The target was a 2Fe-2S ferredoxin-type domain-containing protein from Bacteroidota.

Target sequence: MTPKEETKLAETPDEQSENVKVTLTLNGNTKHIQWNKQIPLLDAMLHAGIDAPHSCCRGTCGTCVCKLEEGEVRLKRNFVLSEAHVQQGLILACVAVPISATVKINYDEF

Starting minibinder sequence: SLSREERERLFDRVVERIREVLRENYPGEEAERLFREFEKHAERRRKVFVKLPLRNEHVFGGLKGEVSEEVYEKLKEAVKELQ

Co-folded model of the target and the binder:
Amino acid sequence: MTPKEETKLAETPDEQSENVKVTLTLNGNTKHIQWNKQIPLLDAMLHAGIDAPHSCCRGTCGTCVCKLEEGEVRLKRNFVLSEAHVQQGLILACVAVPISATVKINYDEF
Amino acid sequence: SLSREERERLFDRVVERIREVLRENYPGEEAERLFREFEKHAERRRKVFVKLPLRNEHVFGGLKGEVSEEVYEKLKEAVKELQ
């Protein structure tokens, strides 16, 4: 038994089931957003009003590349990053879906 | 391996070749529209191309689905020899 009804009324943060906490650095600014784990990371940033770099949105161009500094994601597609890039922590935000509950990314230092 | 400066110049050459291919394959208004869409976030793409580095064909990956498959193959061929 869970007290689900009470949490719905309070607009409380979704702890684990639907939202991931994202800390991002872009153009020298650090921002915090909630990432609905059913959509790619890029879409979550754009929905939050952040002008994150993008072009193809398909994993083919690399414009959305950023460094994953904390957390874990899975790439739905990857036609750009080599195995070495992935080992260095680079991800494609346009096709990234979350595995961890928190994620920290950096567009400026990769 | 190329220096940062050489890679930046390569990016500019790749972009110019992309523009040429679009102009050769689409009416003037459509070619310029496609190029304007392509140029969005160009400074970011330049940075990524130079730093990773990326391959020449990744520069126009955003045109996939925006141009015909025939033109996409022409783009690949057009930039393949650039160094």

Every structure and every verdict on binding here came from computed predictions, and none was measured.

The first candidate combined R44M and R45L in the binder's second helix. Arg44 had rested against the target's Pro53, Thr63 and Tyr107 and hydrogen-bonded to the backbone of Val65 and Tyr107, while Arg45 had bonded to the target's Ser55 and Thr63. The modelled interaction became much weaker, and the starting design remained the incumbent. The candidate could not be placed reliably on the target, perhaps because neither hydrophobic replacement could donate arginine's side-chain hydrogen bonds.

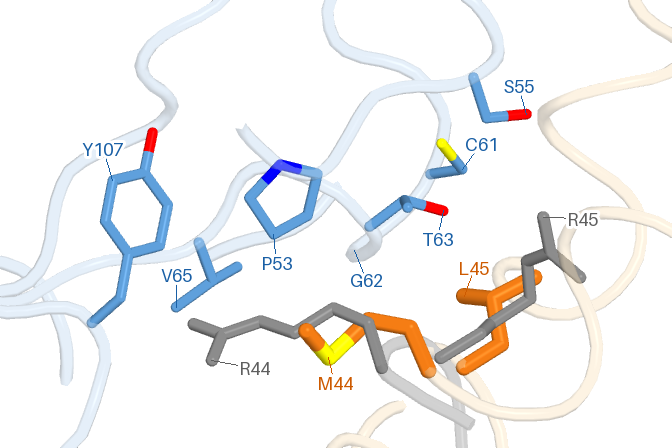
R44M and R45L are shown with old side chains in gray, new ones in orange, and target residues, including Pro53, Ser55, Thr63 and Tyr107, in blue. Throughout, dashed lines are the polar contacts of just the one model drawn; the discussion ignores those that don't recur across predictions.

The next candidate paired R45V with H58L. Besides Arg45, the partner of target Ser55 and Thr63, it replaced a loop histidine that had touched target Val80 and hydrogen-bonded to the backbone of Phe79. This greatly weakened the modelled interaction. No dependable complex emerged, so the loss of polar contacts was only a plausible explanation.

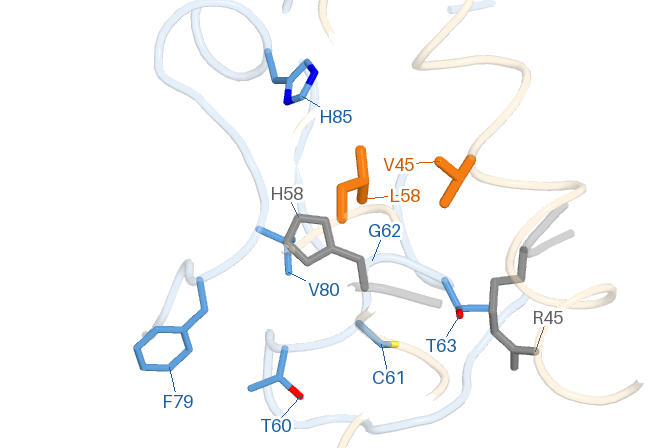
R45V and H58L appear with target Thr63, Phe79 and Val80.

V48T and K51M altered the second helix where Val48 had packed against target Val65 and Phe110, and Lys51 against Phe110. The modelled interaction came out far weaker, with no trustworthy binding geometry. Threonine's hydroxyl may have suited this nonpolar patch poorly, although its effect could not be separated from methionine's.

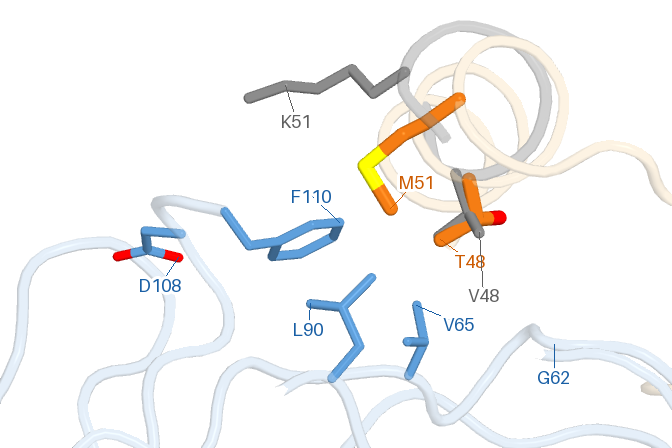
V48T and K51M are drawn beside target Val65, Leu90 and Phe110.

R44V came with L52Q. Arg44 had reached the backbone of target Val65 and Tyr107, and Leu52, farther along the same helix, had nestled among target His85, Leu90 and Phe110. A much weaker modelled interaction followed, and the binder's placement was uncertain. Lost reach at position 44, added polarity at 52, or both could have been responsible.

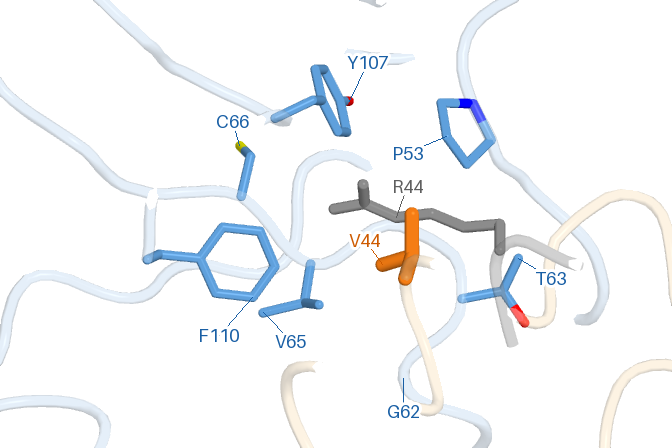
R44V is shown near target Pro53, Thr63, Val65 and Tyr107.

R44S alone replaced the arginine that had contacted target Pro53, Thr63, Val65 and Tyr107. The modelled interaction was essentially unchanged, and the incumbent stayed. Ser44 touched only Pro53, while binder Lys47 gained a hydrogen bond to the Tyr107 backbone and Val48 lost target Phe110. Arg44 thus appeared dispensable, possibly because Lys47 compensated, which cast suspicion on its partner edits in earlier candidates.

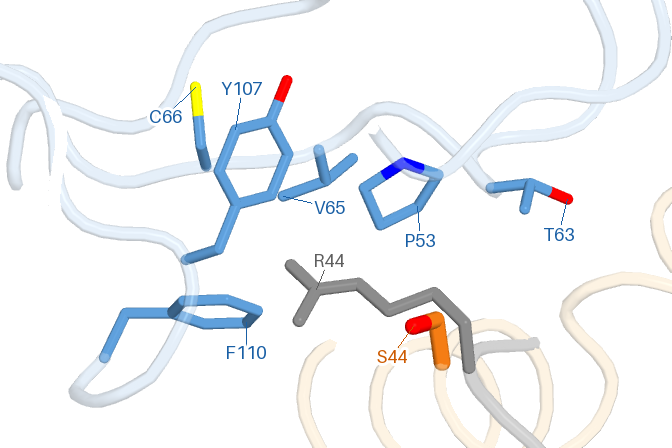
R44S appears with target Pro53, Thr63, Val65 and Tyr107.

K47Y changed a second-helix lysine that had lain against target Phe110 and hydrogen-bonded to the backbone of Asp108. Modelled strength held about level, so the edit was not kept. Tyr47 still touched Phe110, but the hydrogen bond disappeared, as did binder Val48's contact with Phe110. Aromatic packing may have offset those losses.

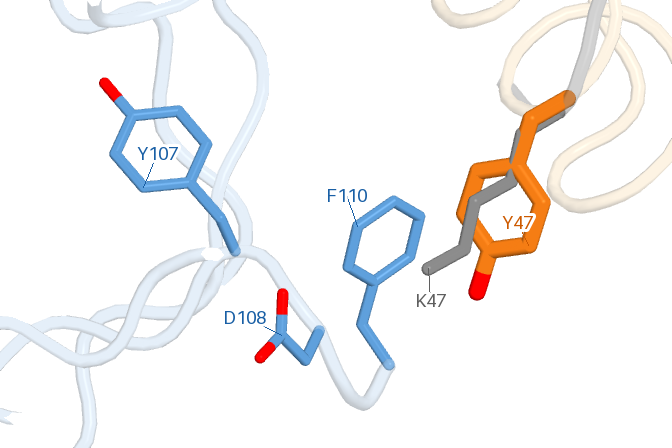
K47Y is drawn with target Tyr107, Asp108 and Phe110.

K51V and G65D replaced the lysine resting on target Phe110 and a loop glycine that had only grazed target Arg58. Together they made the modelled interaction far weaker. No reliable structure was available to explain why, though valine is a poor helix former and replacing glycine can strain a loop.

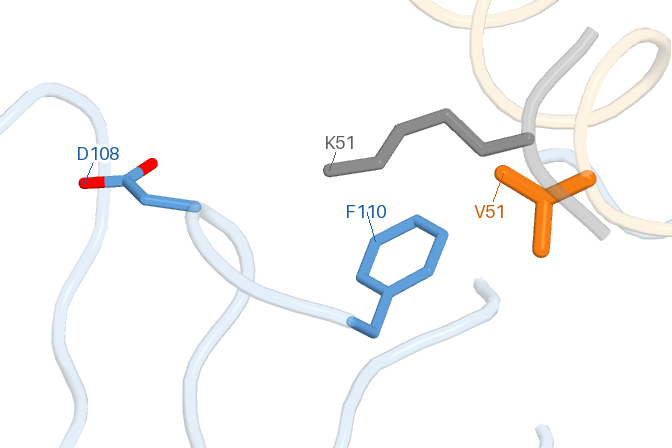
K51V is shown beside target Asp108 and Phe110.

H41D and R44L fell on neighboring turns of the second helix. His41 had packed against target Pro53 and His54, and Arg44 against Pro53, Thr63 and Tyr107. The modelled interaction weakened sharply, leaving no credible arrangement of the partners. Burying an aspartate's charge might have been costly, but leucine's part was unknown.

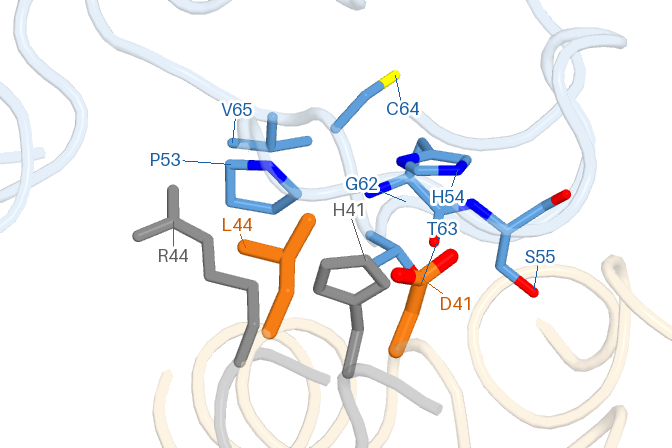
H41D and R44L are overlaid on the earlier design's pose, near target Pro53, His54 and Thr63.

H41N and H58N replaced both the histidine against target Pro53 and His54 and the one contacting target Phe79 and Val80. The modelled interaction grew stronger, and this candidate became the incumbent. Asn41 hydrogen-bonded to the His54 backbone and touched target Thr63. Asn58 kept the old contacts and added a bond to the backbone of target Thr60, while binder Arg55 gained one to that of Phe79. Compact amides probably suited these exposed backbone groups, although neither edit was tested alone.

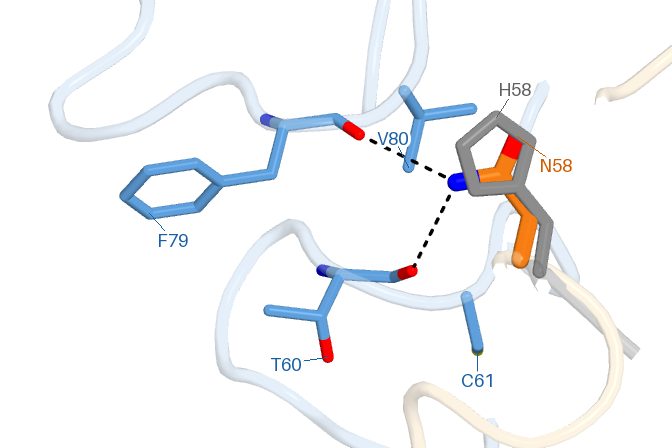
H58N appears with target Thr60, Phe79 and Val80.

With both asparagines carried forward, R45M and K47R changed the arginine bonded to target Ser55 and Thr63 and the lysine against target Phe110. The result was a weaker modelled interaction. Met45 merely touched target Gly62, and Arg47 found no lasting partner, so losses at either position could have accounted for it.

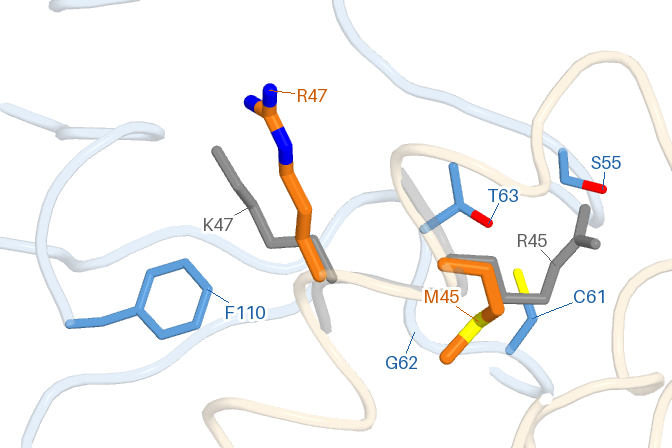
R45M and K47R are shown with target Ser55, Gly62, Thr63 and Phe110.

Another candidate joined R44H to K64E. Arg44 had packed against target Pro53 and Thr63 and bonded to the Val65 and Tyr107 backbone, while the loop residue Lys64 had used its own backbone to bond to target Arg58. The modelled interaction got weaker, even though Glu64 formed a salt bridge with Arg58. His44 touched target Pro53, Tyr107 and Phe110 and kept only the bond to Val65. The new charge pair apparently did not repay losses elsewhere, including binder Lys51's contact with Phe110.

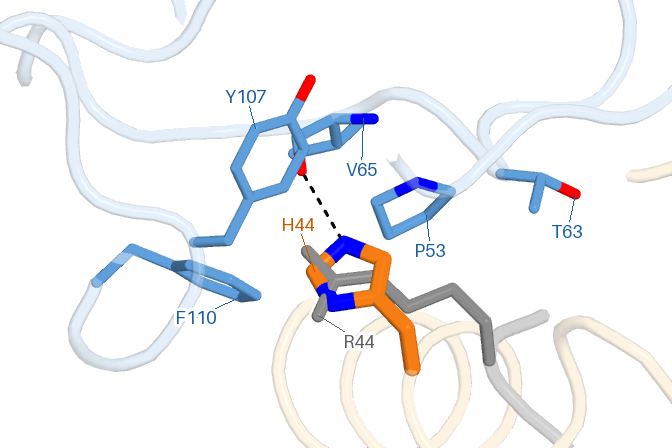
R44H is drawn among target Pro53, Val65, Tyr107 and Phe110.

K47R was then combined with G61A in the third helix. Lys47 had leaned on target Phe110, and the backbone of Gly61 had hydrogen-bonded to target Thr60. Relative to the incumbent, the modelled interaction weakened. Ala61 packed against Thr60, but Arg47 only brushed target Tyr107 and Phe110, and binder Arg45 lost its bond to target Thr63. Arginine again seemed to settle poorly at position 47.

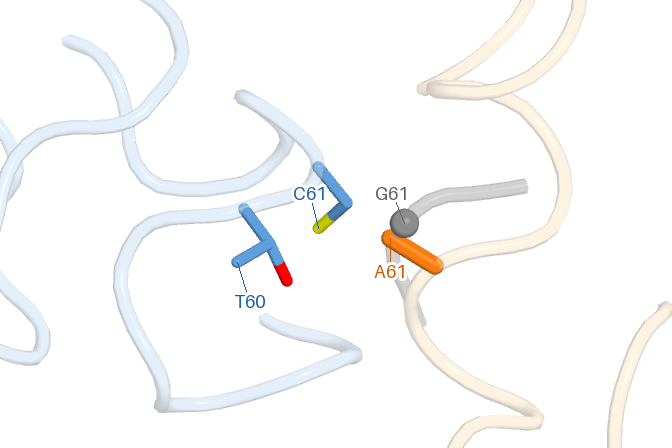
G61A is shown next to target Thr60 and Cys61.

L52R and G61N replaced the leucine among target Val65, His85, Leu90 and Phe110 and the glycine bonded to target Thr60. The modelled interaction was far weaker, and the binder had no well-defined position. A charge in that largely nonpolar patch, or crowding by asparagine, might have disrupted the fit.

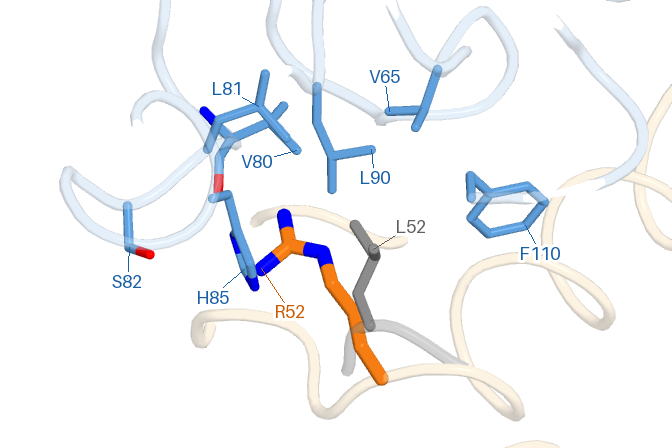
L52R is overlaid on the earlier design's pose, near target Val65, His85, Leu90 and Phe110.

L52I and N58D changed that same leucine and the asparagine bonded to the backbone of target Thr60 and Phe79. The pair weakened the modelled interaction. Ile52 retained leucine's packing partners, whereas Asp58 touched target Val80 without the hydrogen bonds. Aspartate lacks asparagine's amide donor, making it the likelier, though unproven, cause.

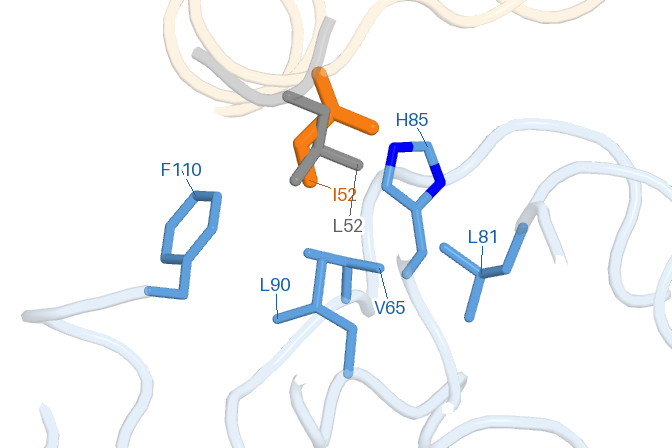
L52I appears with target Val65, His85, Leu90 and Phe110.

G61A by itself added a methyl group where glycine had bonded to target Thr60. Little changed in modelled strength, and the incumbent stood. Ala61 packed against target Thr60 and Cys61, perhaps balancing binder Asn58's loss of target Phe79 and Val80. This pointed to K47R as the liability in their earlier pairing.

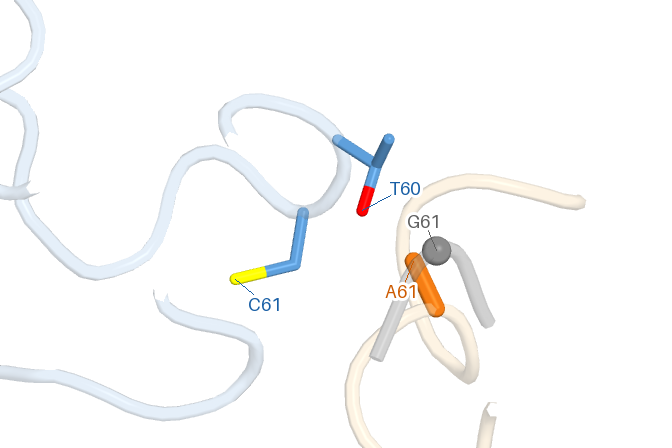
G61A is drawn with target Thr60 and Cys61.

R44H by itself replaced the arginine contacting target Pro53, Thr63, Val65 and Tyr107. The modelled interaction became weaker. His44 again packed against target Pro53, Tyr107 and Phe110 and bonded to the Val65 backbone, but the bond to Tyr107 was gone. Binder Asn58 and Lys64 also lost bonds to target Phe79 and Arg58, respectively, and ring packing seemingly fell short of compensating.

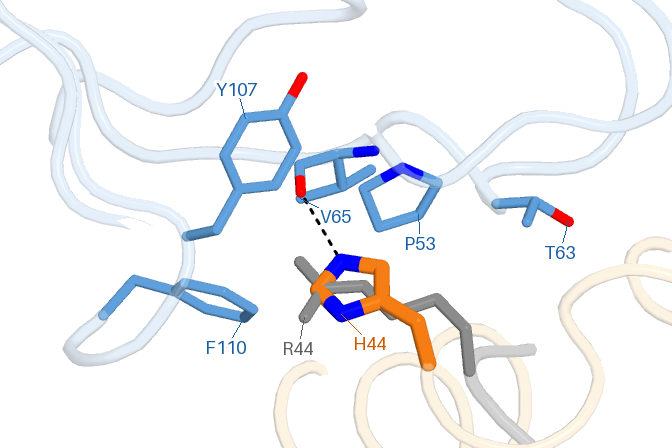
R44H is shown with target Pro53, Thr63, Val65, Tyr107 and Phe110.

R44H and G61A were next applied together, replacing the arginine bonded to target Val65 and Tyr107 and the glycine bonded to target Thr60. The modelled interaction strengthened, and both edits entered the incumbent. His44 and Ala61 made the same contacts as they had separately, but binder Lys47 now bonded to the backbone of target Tyr107 and Asp108, and Asn41 touched target Pro53. Some contacts lapsed, including binder Arg45's bond to target Ser55. A small shift in the binder's seating may explain how an unfavorable edit and a neutral one helped in combination.

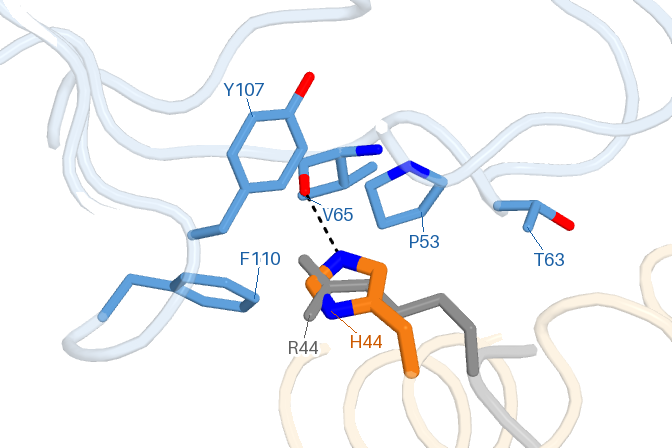
R44H appears beside target Pro53, Val65, Tyr107 and Phe110.

L52Y enlarged the leucine that now lay against target Val65, His85 and Leu90, with its backbone bonded to His85. A stronger modelled interaction made this candidate the incumbent. Tyr52 kept His85 and Leu90, gave up Val65, and reached target Gln88 and Phe110. Binder Phe49, Pro53 and Leu54 gained contacts with target Gly62, His85 and Val80, respectively, although Asn58 lost its bond to target Thr60. The broad, uncharged ring probably spanned this patch better than leucine had.

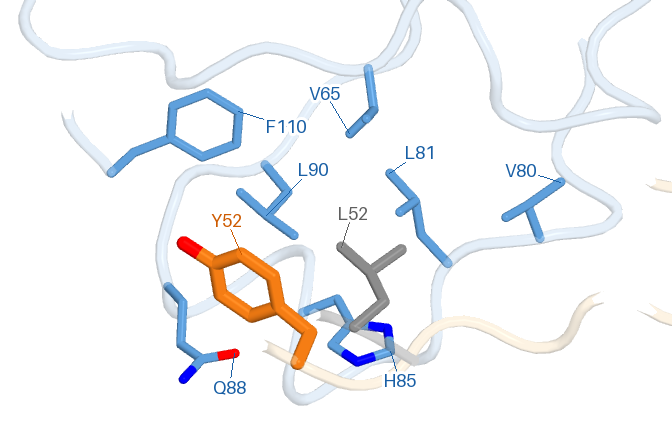
L52Y is drawn among target His85, Gln88, Leu90 and Phe110.

The best design overall carried H41N, R44H, L52Y, H58N and G61A. Its interface was confidently predicted, and its modelled interaction was far stronger than the starting design's.

Final sequence: SLSREERERLFDRVVERIREVLRENYPGEEAERLFREFEKNAEHRRKVFVKYPLRNENVFAGLKGEVSEEVYEKLKEAVKELQ

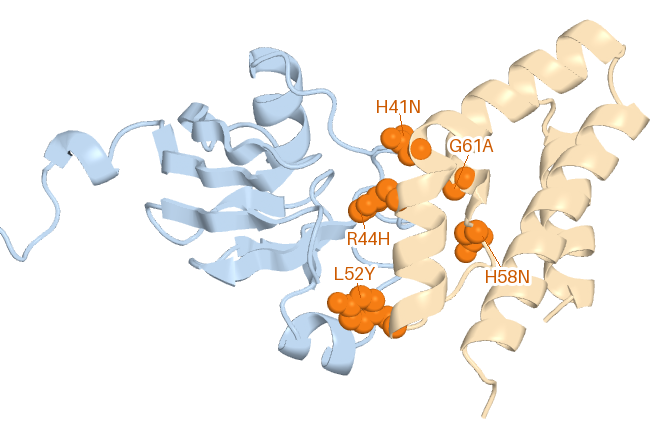
The whole final complex shows the target in pale blue and the binder in pale orange, with side chains that differ from the start as orange spheres.

The predictions favored an interface carried by the binder's second helix, with polar groups along one stretch and nonpolar packing along the next. Asn41 offered an amide to the backbone of target His54, and Arg45 offered a donor to target Thr63. His44 combined ring packing on target Pro53 and Phe110 with bonds to the Thr63 and Val65 backbone, but helped only alongside the small Ala61 against target Thr60 and Cys61. The flexible Lys47 reached the backbone of target Tyr107 and Asp108. Val48, Lys51 and Tyr52 gathered around target Phe110, and the aromatic ring at 52 was the only gain traced to a single edit. In the following loop, the favored design had nonpolar Leu54 against target Val65, Val80 and His85, and a neutral amide at 58.

The predictions disfavored candidates with hydrophobic replacements at binder position 45, aliphatic ones at 44, arginine at 47, threonine at 48, methionine or valine at 51, glutamine or arginine at 52, asparagine at 61, or acidic residues at 41, 58, 64 or 65. All of these came from paired edits, so each was grounds for caution without being individually convicted.